The site on bacterial 6,7-dimethyl-8-ribityllumazine synthase poses a problem of mixed chemistry. Its helices and loops place a few leucines among many charged and polar groups, so a binder must cover nonpolar surface while compensating polar atoms for the water they lose. All structures and binding effects described here are predictions from computed interfaces, not measurements.

Target sequence: MKEFKNSLNGSGLKVAIAVARFNEVVTDRLLEGAVRELETLGVDSDDIAVAHVPGAFELPGLCRRFVDSGDYDAVIALGAVIRGETGHYDVVVNNSTGGIASLAAEGKVPVILGILTTDTVDQAMNRAGLKAGNLGCNWARTAVEMVNLYKQIGK

Starting 94-residue minibinder: MKEIRYGNLIIETEIVKDNKGNQVLLMRMYRVDEDDGSEELLASGAAKFKPDPSGKGKFKVASTSIPFEDNITDDEKEVVDQFFDKFIEEVLNQ

Predicted structure:
């Protein structure tokens, strides 16, 4: 039985982050957690690219642009969609998550789905803490781990 | 990669160098299931060390991260912290 070893070594990786401004109190904290964790794992700050879009609906298009550029080893999409703050909750969630999932499944580079979907702002803030409870941190770790796994398996 | 066994826990560590001469300590801790021998991740630690600005070959801790998995116990958190601190000291005293 062959088992591929996972690695959190981020040295030498270039990572792009697409961040939605809608619910920026939450998404700014997710971004802070993701950037801090990437840097701790050895990703150079100069190799982290960040671009903001108005809302989660715009995330798949920007992520596609990052992937197609060929400049990045991984792409992280960060967003927060809170039930009751928009009459379009299901449309935004389905289109943003579906678009990112489709892009990720193409397997060119890891594309990390970092969109919080919660019932309340307080729930979202609890998931966007600055320490181990910040999901932005977890998604950064996932990005690095998946890049290192992809390097072991095919092209 | 260095592996340490501590009771039913496995601790793995690795030190890597980034492209600017910084060093990164990576640590993972697993619990071994007594019944089937499977390994369950409990925590992953990372610490980044930058060269001392004086250029005397010493390092300083630049950042640390040690997220725990949801299934970790309080006693296991203490073990993680003790090993993480020990490995950090080993890097600083090299």
């Amino acid at each position: 039985m062959k088992e591929f070893k996972n690695s959190l070594n981020g040295s030498g990786l270039k990572v792009a982050i697409a961040v939605a401004r809608f619910n920026e109190v939450v998404t700014d904290r997710l971004l802070e957690g993701a950037v801090r964790e990437l840097e701790t794992l050895g990703v150079d700050s100069d190799d982290i690219a960040v671009a903001h879009v108005p809302g989660a609906f715009e995330l798949p298009g920007l992520c596609r642009r990052f992937v197609d550029s060929g400049d990045y080893d991984a792409v992280i999409a960060l967003g927060a969609v809170i039930r009751g703050e928009t009459g379009h909750y299901d449309v935004v969630v389905n289109n943003s998550t579906g678009g990112i999932a489709s892009l990720a499944a193409e397997g060119k580079v890891p594309v990390i789905l970092g969109i919080l979907t919660t019932d309340t702002v307080d729930q979202a803030m609890n998931r966007a803490g600055l320490k181990a409870g910040n999901l932005g941190c977890n998604w950064a770790r996932t990005a690095v781990e998946m890049v290192n796994l992809y390097k072991q398996i095919g092209k | 990669m260095k592996e340490i066994r501590y009771g039913n826990l496995i601790i793995e560590t690795e030190i890597v160098k980034d492209n600017k001469g910084n060093q990164v300590l990576l640590m993972r801790m697993y619990r071994v299931d007594e019944d089937d021998g499977s390994e369950e991740l409990l925590a992953s630690g990372a610490a980044k060390f930058k060269p001392d600005p004086s250029g005397k070959g010493k390092f300083k801790v630049a950042s640390t991260s040690i997220p725990f998995e949801d299934n970790i116990t309080d006693d296991e958190k203490e073990v993680v912290d003790q090993f993480f601190d020990k490995f950090i000291e080993e890097v600083l005293n090299q």

Initially, binder Glu12, Lys20 and Arg28 form salt bridges with target Lys5, Asp44 and Glu145, respectively. Binder Ser44, Ser63 and Ser65 supply hydrogen bonds, while Val16, Val24, Leu26, Lys48 and Pro67 supply packing. Each design is made from, and compared with, the best so far, called the parent.

## Design 1

As far as binding the target goes, p.Val16Leu is predicted to be detrimental. Binder Val16, on strand 2, rests against target Asn9, whereas the variant cannot be placed reliably. Leucine is longer and lacks valine's strand-favoring β-branch, and either difference may matter.

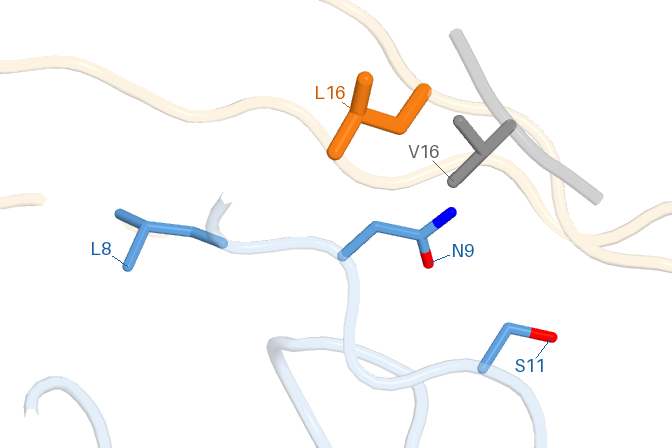
The p.Val16Leu site, with the old side chain gray, the new one orange, and target Leu8, Asn9 and Ser11 blue. Each close-up shows one of several predicted models, with close polar atoms joined by dashes; the discussion ignores those that don't recur across predictions.

## Design 2

For the p.Pro67Gly variant, predicted affinity falls relative to the parent. Binder Pro67, on strand 5, lies against target Arg141, and with glycine no dependable binding mode emerges. Removing the ring probably sacrifices both contact surface and backbone rigidity.

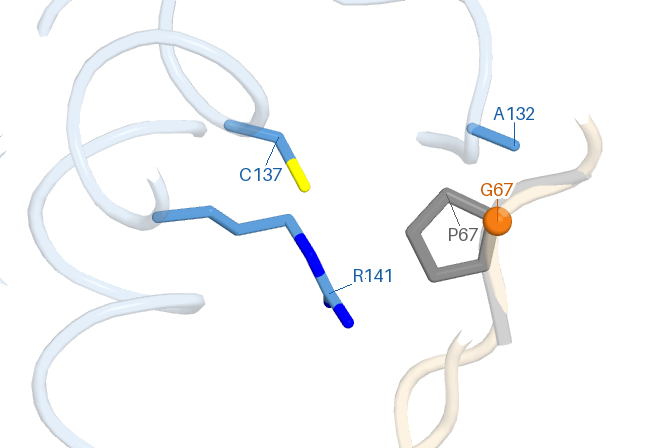
The p.Pro67Gly variant overlaid on the parent's pose, with target Ala132, Cys137 and Arg141.

## Design 3

Incorporating p.Ser65Ala is expected to reduce affinity. Binder Ser65, on strand 5, hydrogen-bonds to target Glu37, while the variant's placement is uncertain. Alanine lacks only the hydroxyl, which suggests that this bond to the target helix is useful.

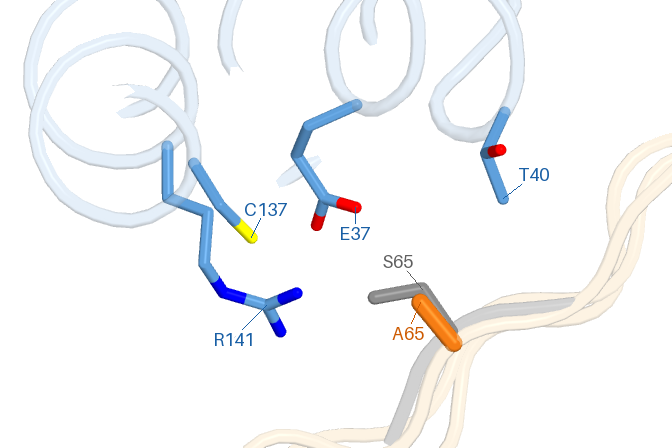
The p.Ser65Ala variant overlaid on the parent's pose, with target Glu37, Thr40, Cys137 and Arg141.

## Design 4

With p.Thr64Asn in place, predicted binding falls. Binder Thr64, on strand 5, only grazes target Thr40, yet the variant has no well-defined bound arrangement. The contacts do not explain the loss, although asparagine's low strand propensity may contribute.

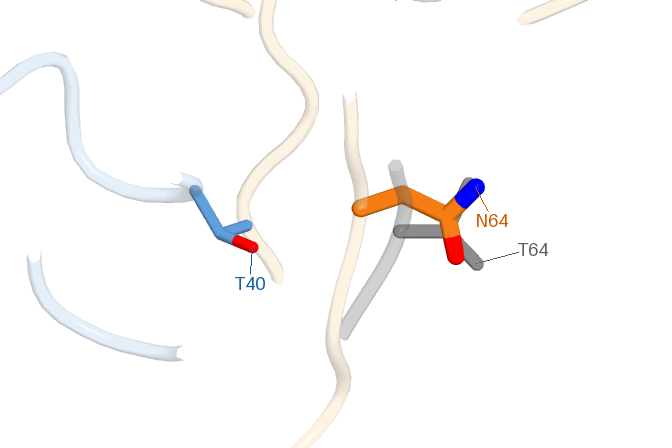
The p.Thr64Asn site with target Thr40.

## Design 5

Bearing p.Leu26His, the binder is predicted to bind more strongly. On strand 3, binder Leu26 contacts target Leu8 and Asn9, whereas histidine contacts target Asn9 and Leu41. A flat, polar ring may suit this boundary between amide and hydrocarbon. The gain comes despite the loss of a backbone hydrogen bond between binder Ser44 and target Arg141, and the edit is carried forward.

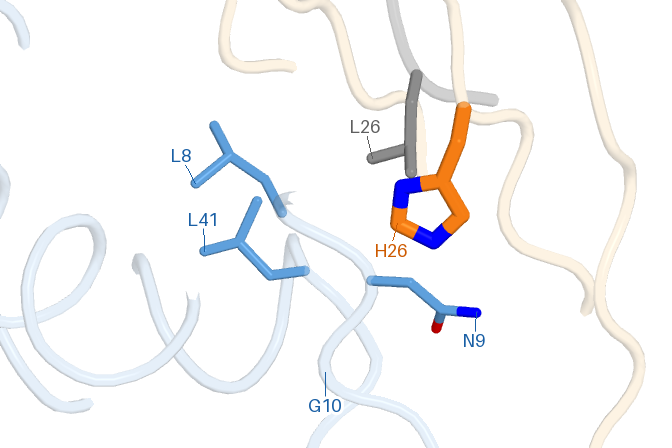
The p.Leu26His site with target Leu8, Asn9, Gly10 and Leu41.

## Design 6

For target binding, p.Asn19Lys + p.Arg28Tyr is computed to be beneficial. In this parent, binder Arg28 on strand 3 merely brushes target Asn6. Tyrosine lies against target Ser7 and hydrogen-bonds to the Leu8 backbone. Binder loop position 19 makes no persistent contact with either side chain, so tyrosine is the likelier contributor, but the pairing leaves that unresolved. Both edits are retained.

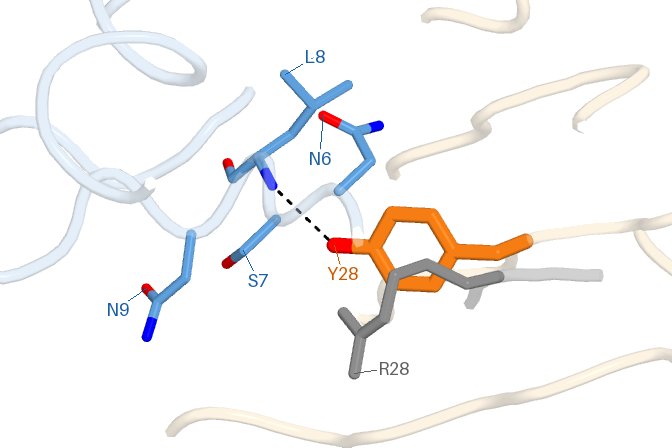
The p.Arg28Tyr site with target Asn6, Ser7, Leu8 and Asn9.

## Design 7

For the p.Glu12Ala + p.Ala46Leu variant, modelled affinity falls sharply. Binder Glu12, on strand 2, pairs with target Lys5, and binder Ala46, on strand 4, lightly touches target Thr40 and Leu41. The variant yields no reliable complex. The lost salt bridge, the added bulk or both could be responsible.

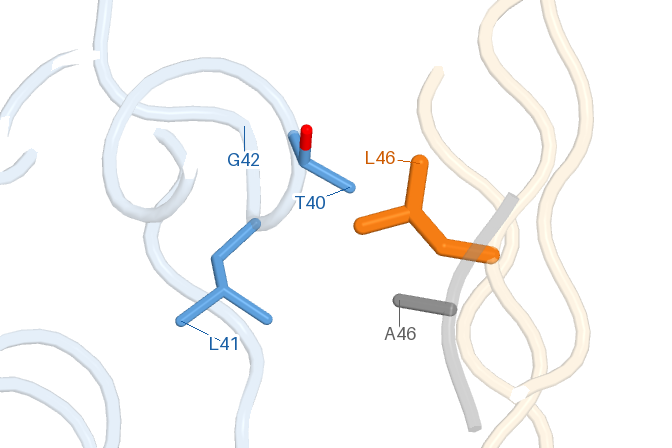
The p.Ala46Leu site with target Thr40, Leu41 and Gly42.

## Design 8

Incorporating p.Leu41Asp is predicted to reduce affinity. The binder's own Leu41, on strand 4, sits against target Asn6, which aspartate scarcely reaches. The smaller, charged group probably gives up packing without finding a compensating partner.

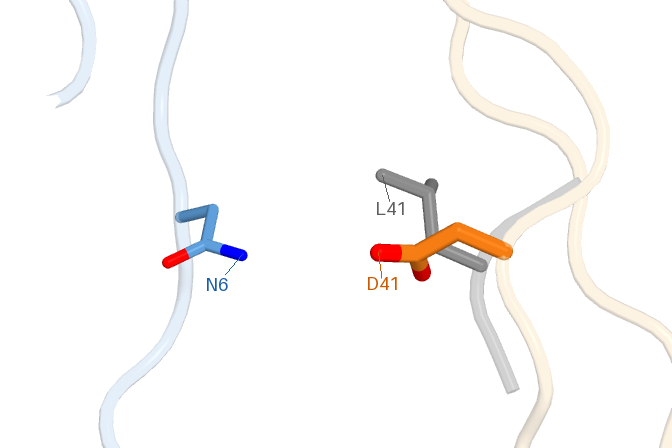
The binder's p.Leu41Asp site with target Asn6.

## Design 9

With p.Ala46Leu alone in place, computed binding falls steeply. The light contact of binder Ala46 with target Thr40 and Leu41 gives way to an uncertain placement, plausibly because leucine cannot fit against the helix. This edit suffices for a large loss, so the cost of removing binder Glu12 remains unknown.

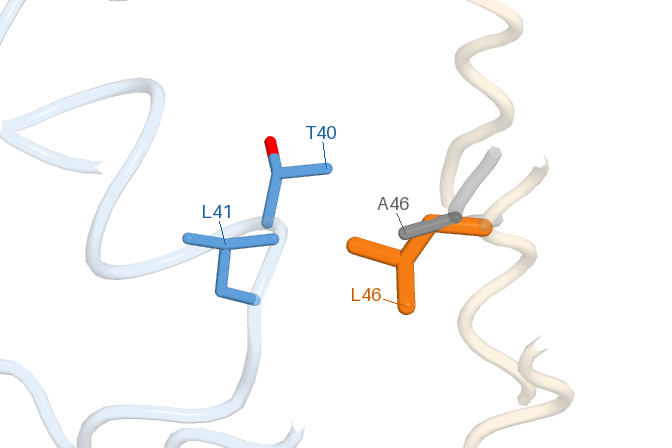
The p.Ala46Leu site with target Thr40 and Leu41.

## Design 10

Bearing p.Tyr28Phe + p.Ser44Asp, the binder is expected to bind far less strongly. In the parent, binder Tyr28 hydrogen-bonds to the target Leu8 backbone, while binder Ser44, on strand 4, bonds to target Asn6 and touches Leu8. The variant cannot be positioned with confidence. Deleting the tyrosine hydroxyl and putting a charge beside a leucine could each hurt, but their effects are not separated.

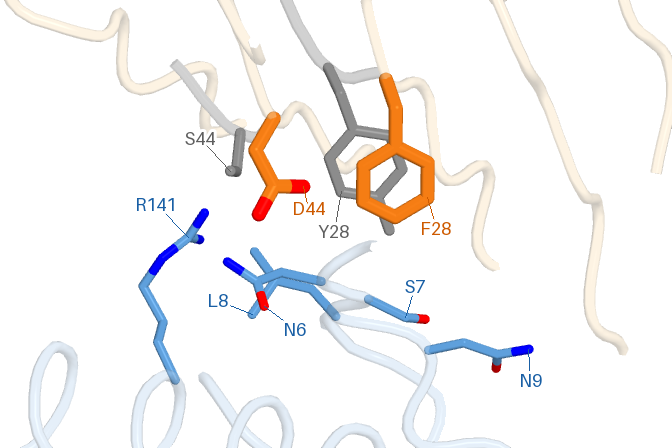
The p.Tyr28Phe + p.Ser44Asp sites with target Asn6 through Asn9 and Arg141.

## Design 11

In terms of predicted binding, p.Ser63Lys is strongly detrimental. Binder Ser63, on strand 5, nestles against target Thr40 and hydrogen-bonds to it, whereas lysine leaves no convincing bound orientation. A long, charged side chain probably cannot reproduce this close polar fit.

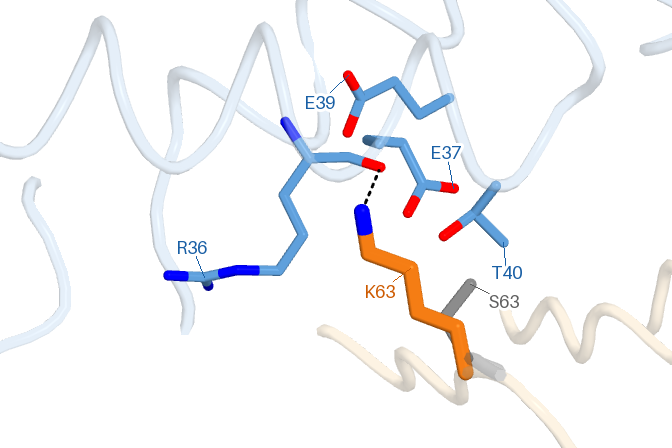
The p.Ser63Lys site with target Arg36, Glu37, Glu39 and Thr40.

## Design 12

For the p.Ala46Val variant, predicted affinity falls far below the parent's. As with leucine, replacing the binder methyl that skims target Thr40 and Leu41 leaves the complex ill-defined. Since even valine is poorly tolerated, alanine's sparse contact probably marks a tight space rather than a cavity to fill.

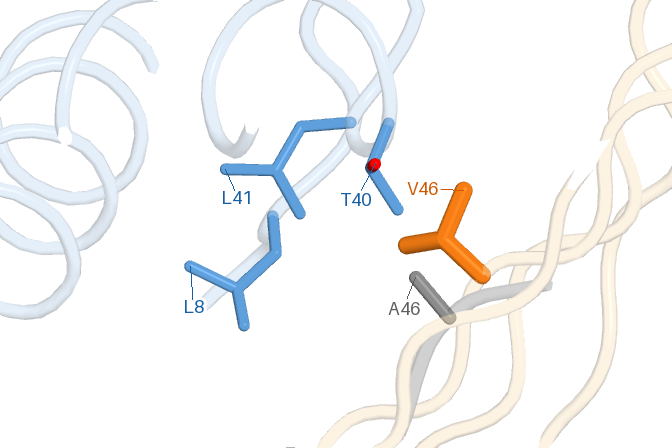
The p.Ala46Val site with target Leu8, Thr40 and Leu41.

## Design 13

Incorporating p.Pro67Tyr is predicted to boost affinity. Both residues lie against target Arg141, but an aromatic ring offers arginine a broader face, consistent with the loss seen for glycine. Elsewhere, binder Lys17 gains a backbone hydrogen bond with target Ser11, and binder Asp18 and Lys19 meet target Gly42 and Asp44, while binder Val24 leaves target Leu41. The benefit may therefore not be wholly local. The edit joins the parent.

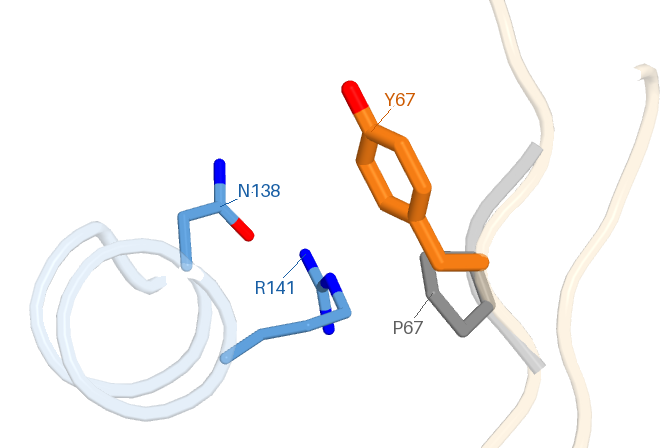
The p.Pro67Tyr site with target Asn138 and Arg141.

## Design 14

With p.Thr64Gln in place, modelled binding stays about level. Binder Thr64 grazes target Arg36 and Thr40, and glutamine grazes only the latter. Glutamine may suit a strand better than asparagine does, although the two are tested in different parents. Threonine is kept.

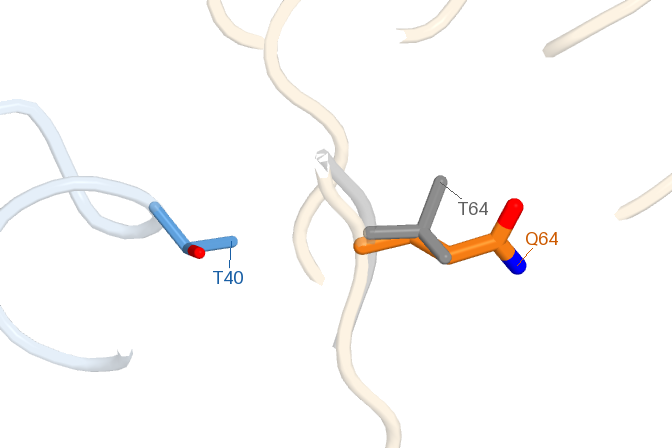
The p.Thr64Gln site with target Thr40.

## Design 15

Bearing p.Lys20Tyr, the binder has essentially unchanged predicted affinity. Binder loop residue Lys20 forms salt bridges with target Asp44 and Asp46, whereas tyrosine hydrogen-bonds to Asp44. Binder residues 17 to 19 lose their new contacts, and Val24 regains target Leu41. These exchanges appear to balance, and lysine stays.

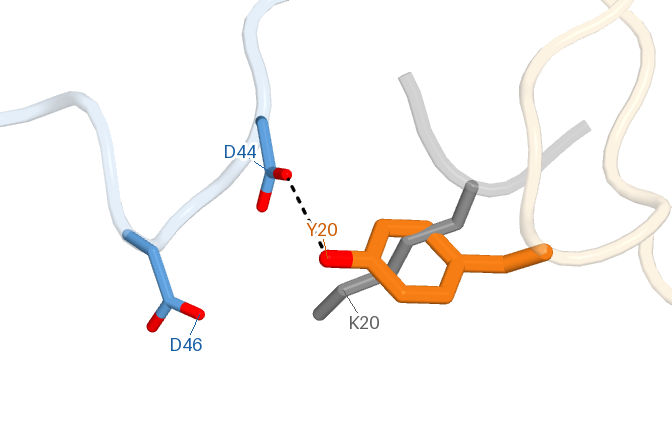
The p.Lys20Tyr site with target Asp44 and Asp46.

## Design 16

As far as binding goes, p.Tyr28Ser is predicted to be highly detrimental. Binder Tyr28 covers target Ser7 and Leu8 and bonds to the Leu8 backbone, while serine makes no lasting contact. Other contacts rearrange without making up the loss: binder His26 gains a hydrogen bond to target Asn9, for example, as binder Val16 leaves it. A hydroxyl apparently needs the ring's reach and packing here.

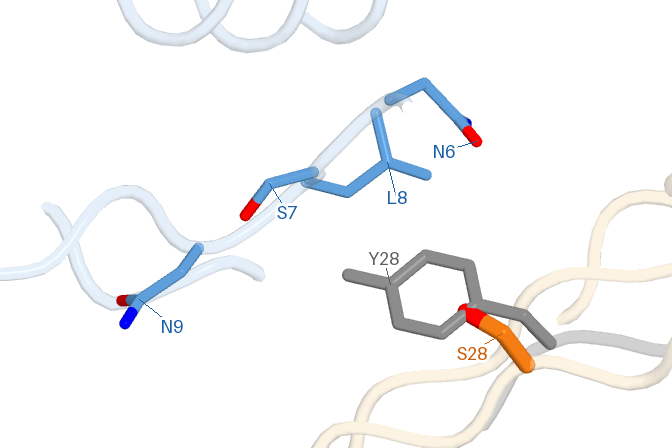
The p.Tyr28Ser site with target Asn6, Ser7, Leu8 and Asn9.

## Design 17

For the p.Leu41Arg variant, computed affinity stays roughly level with the parent's. Binder position 41 trades packing against target Asn6 for a salt bridge with target Glu145. Unlike aspartate, arginine seems to replace the lost contact with one of similar value. The edit is not adopted.

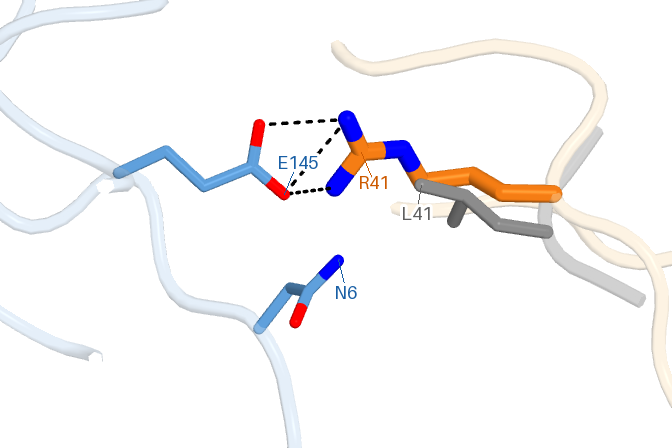
The binder's p.Leu41Arg site with target Asn6 and Glu145.

## Design 18

With p.Lys48Leu in place, predicted binding rises. Binder Lys48, on strand 4, hydrogen-bonds to the backbone of target Glu39, whereas leucine settles against target Thr40. Binder Val24 also recovers target Leu41, while binder residues 17 to 19 lose their contacts. Leucine may cover the threonine methyl without the cost of desolvating a charge. The edit is retained.

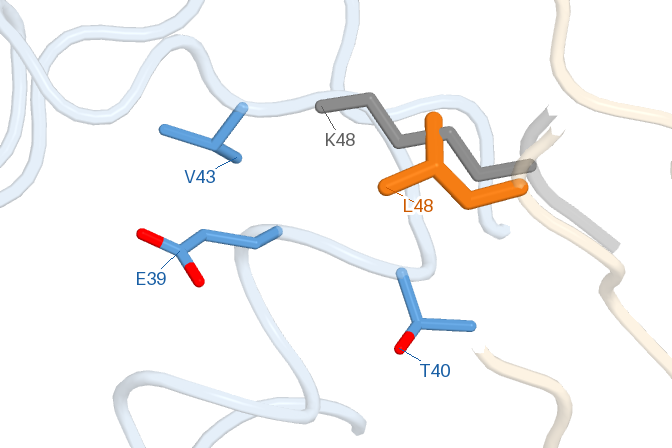
The p.Lys48Leu site with target Glu39, Thr40 and Val43.

## Final design and site preferences

The best design overall carries p.Asn19Lys + p.Leu26His + p.Arg28Tyr + p.Lys48Leu + p.Pro67Tyr. Its interface is modelled with confidence, and it is predicted to bind far better than the starting binder.

Final sequence: MKEIRYGNLIIETEIVKDKKGNQVLHMYMYRVDEDDGSEELLASGAALFKPDPSGKGKFKVASTSIYFEDNITDDEKEVVDQFFDKFIEEVLNQ

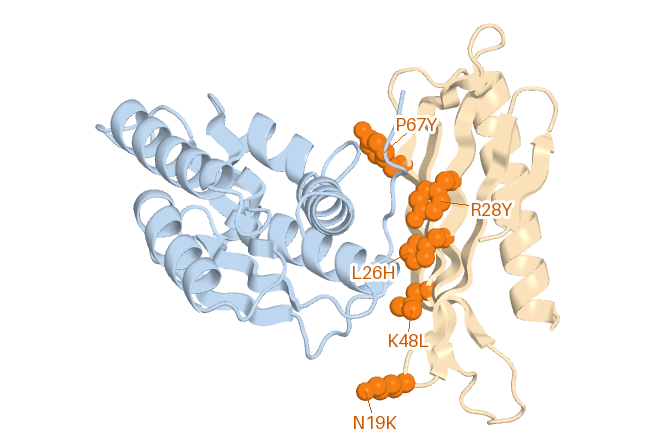
The final complex, with the target pale blue, the binder pale orange and side chains that differ from the start as orange spheres.

Along the target's N-terminal loop, the predictions favor rings with polar groups: binder Tyr28 reaches the backbone of target Leu8, and binder His26 spans target Asn9 and Leu41. Valine is preferred to leucine at binder position 16. Against the target helices, they favor binder Leu48 and Ser63 at target Thr40, the hydroxyl of binder Ser65 at target Glu37, and the aromatic ring of binder Tyr67 at target Arg141.

Complementary charges complete the interface, with binder Glu12 and Glu39 facing target Lys5 and binder Lys20 facing target Asp44 and Asp46, although none is shown to be essential. Binder positions 20 and 41 accept alternatives that find a partner. The predictions argue most strongly against enlarging binder Ala46, placing lysine at position 63 or shortening Tyr28 to serine, and they also disfavor aspartate at 41, asparagine at 64, alanine at 65 and glycine at 67.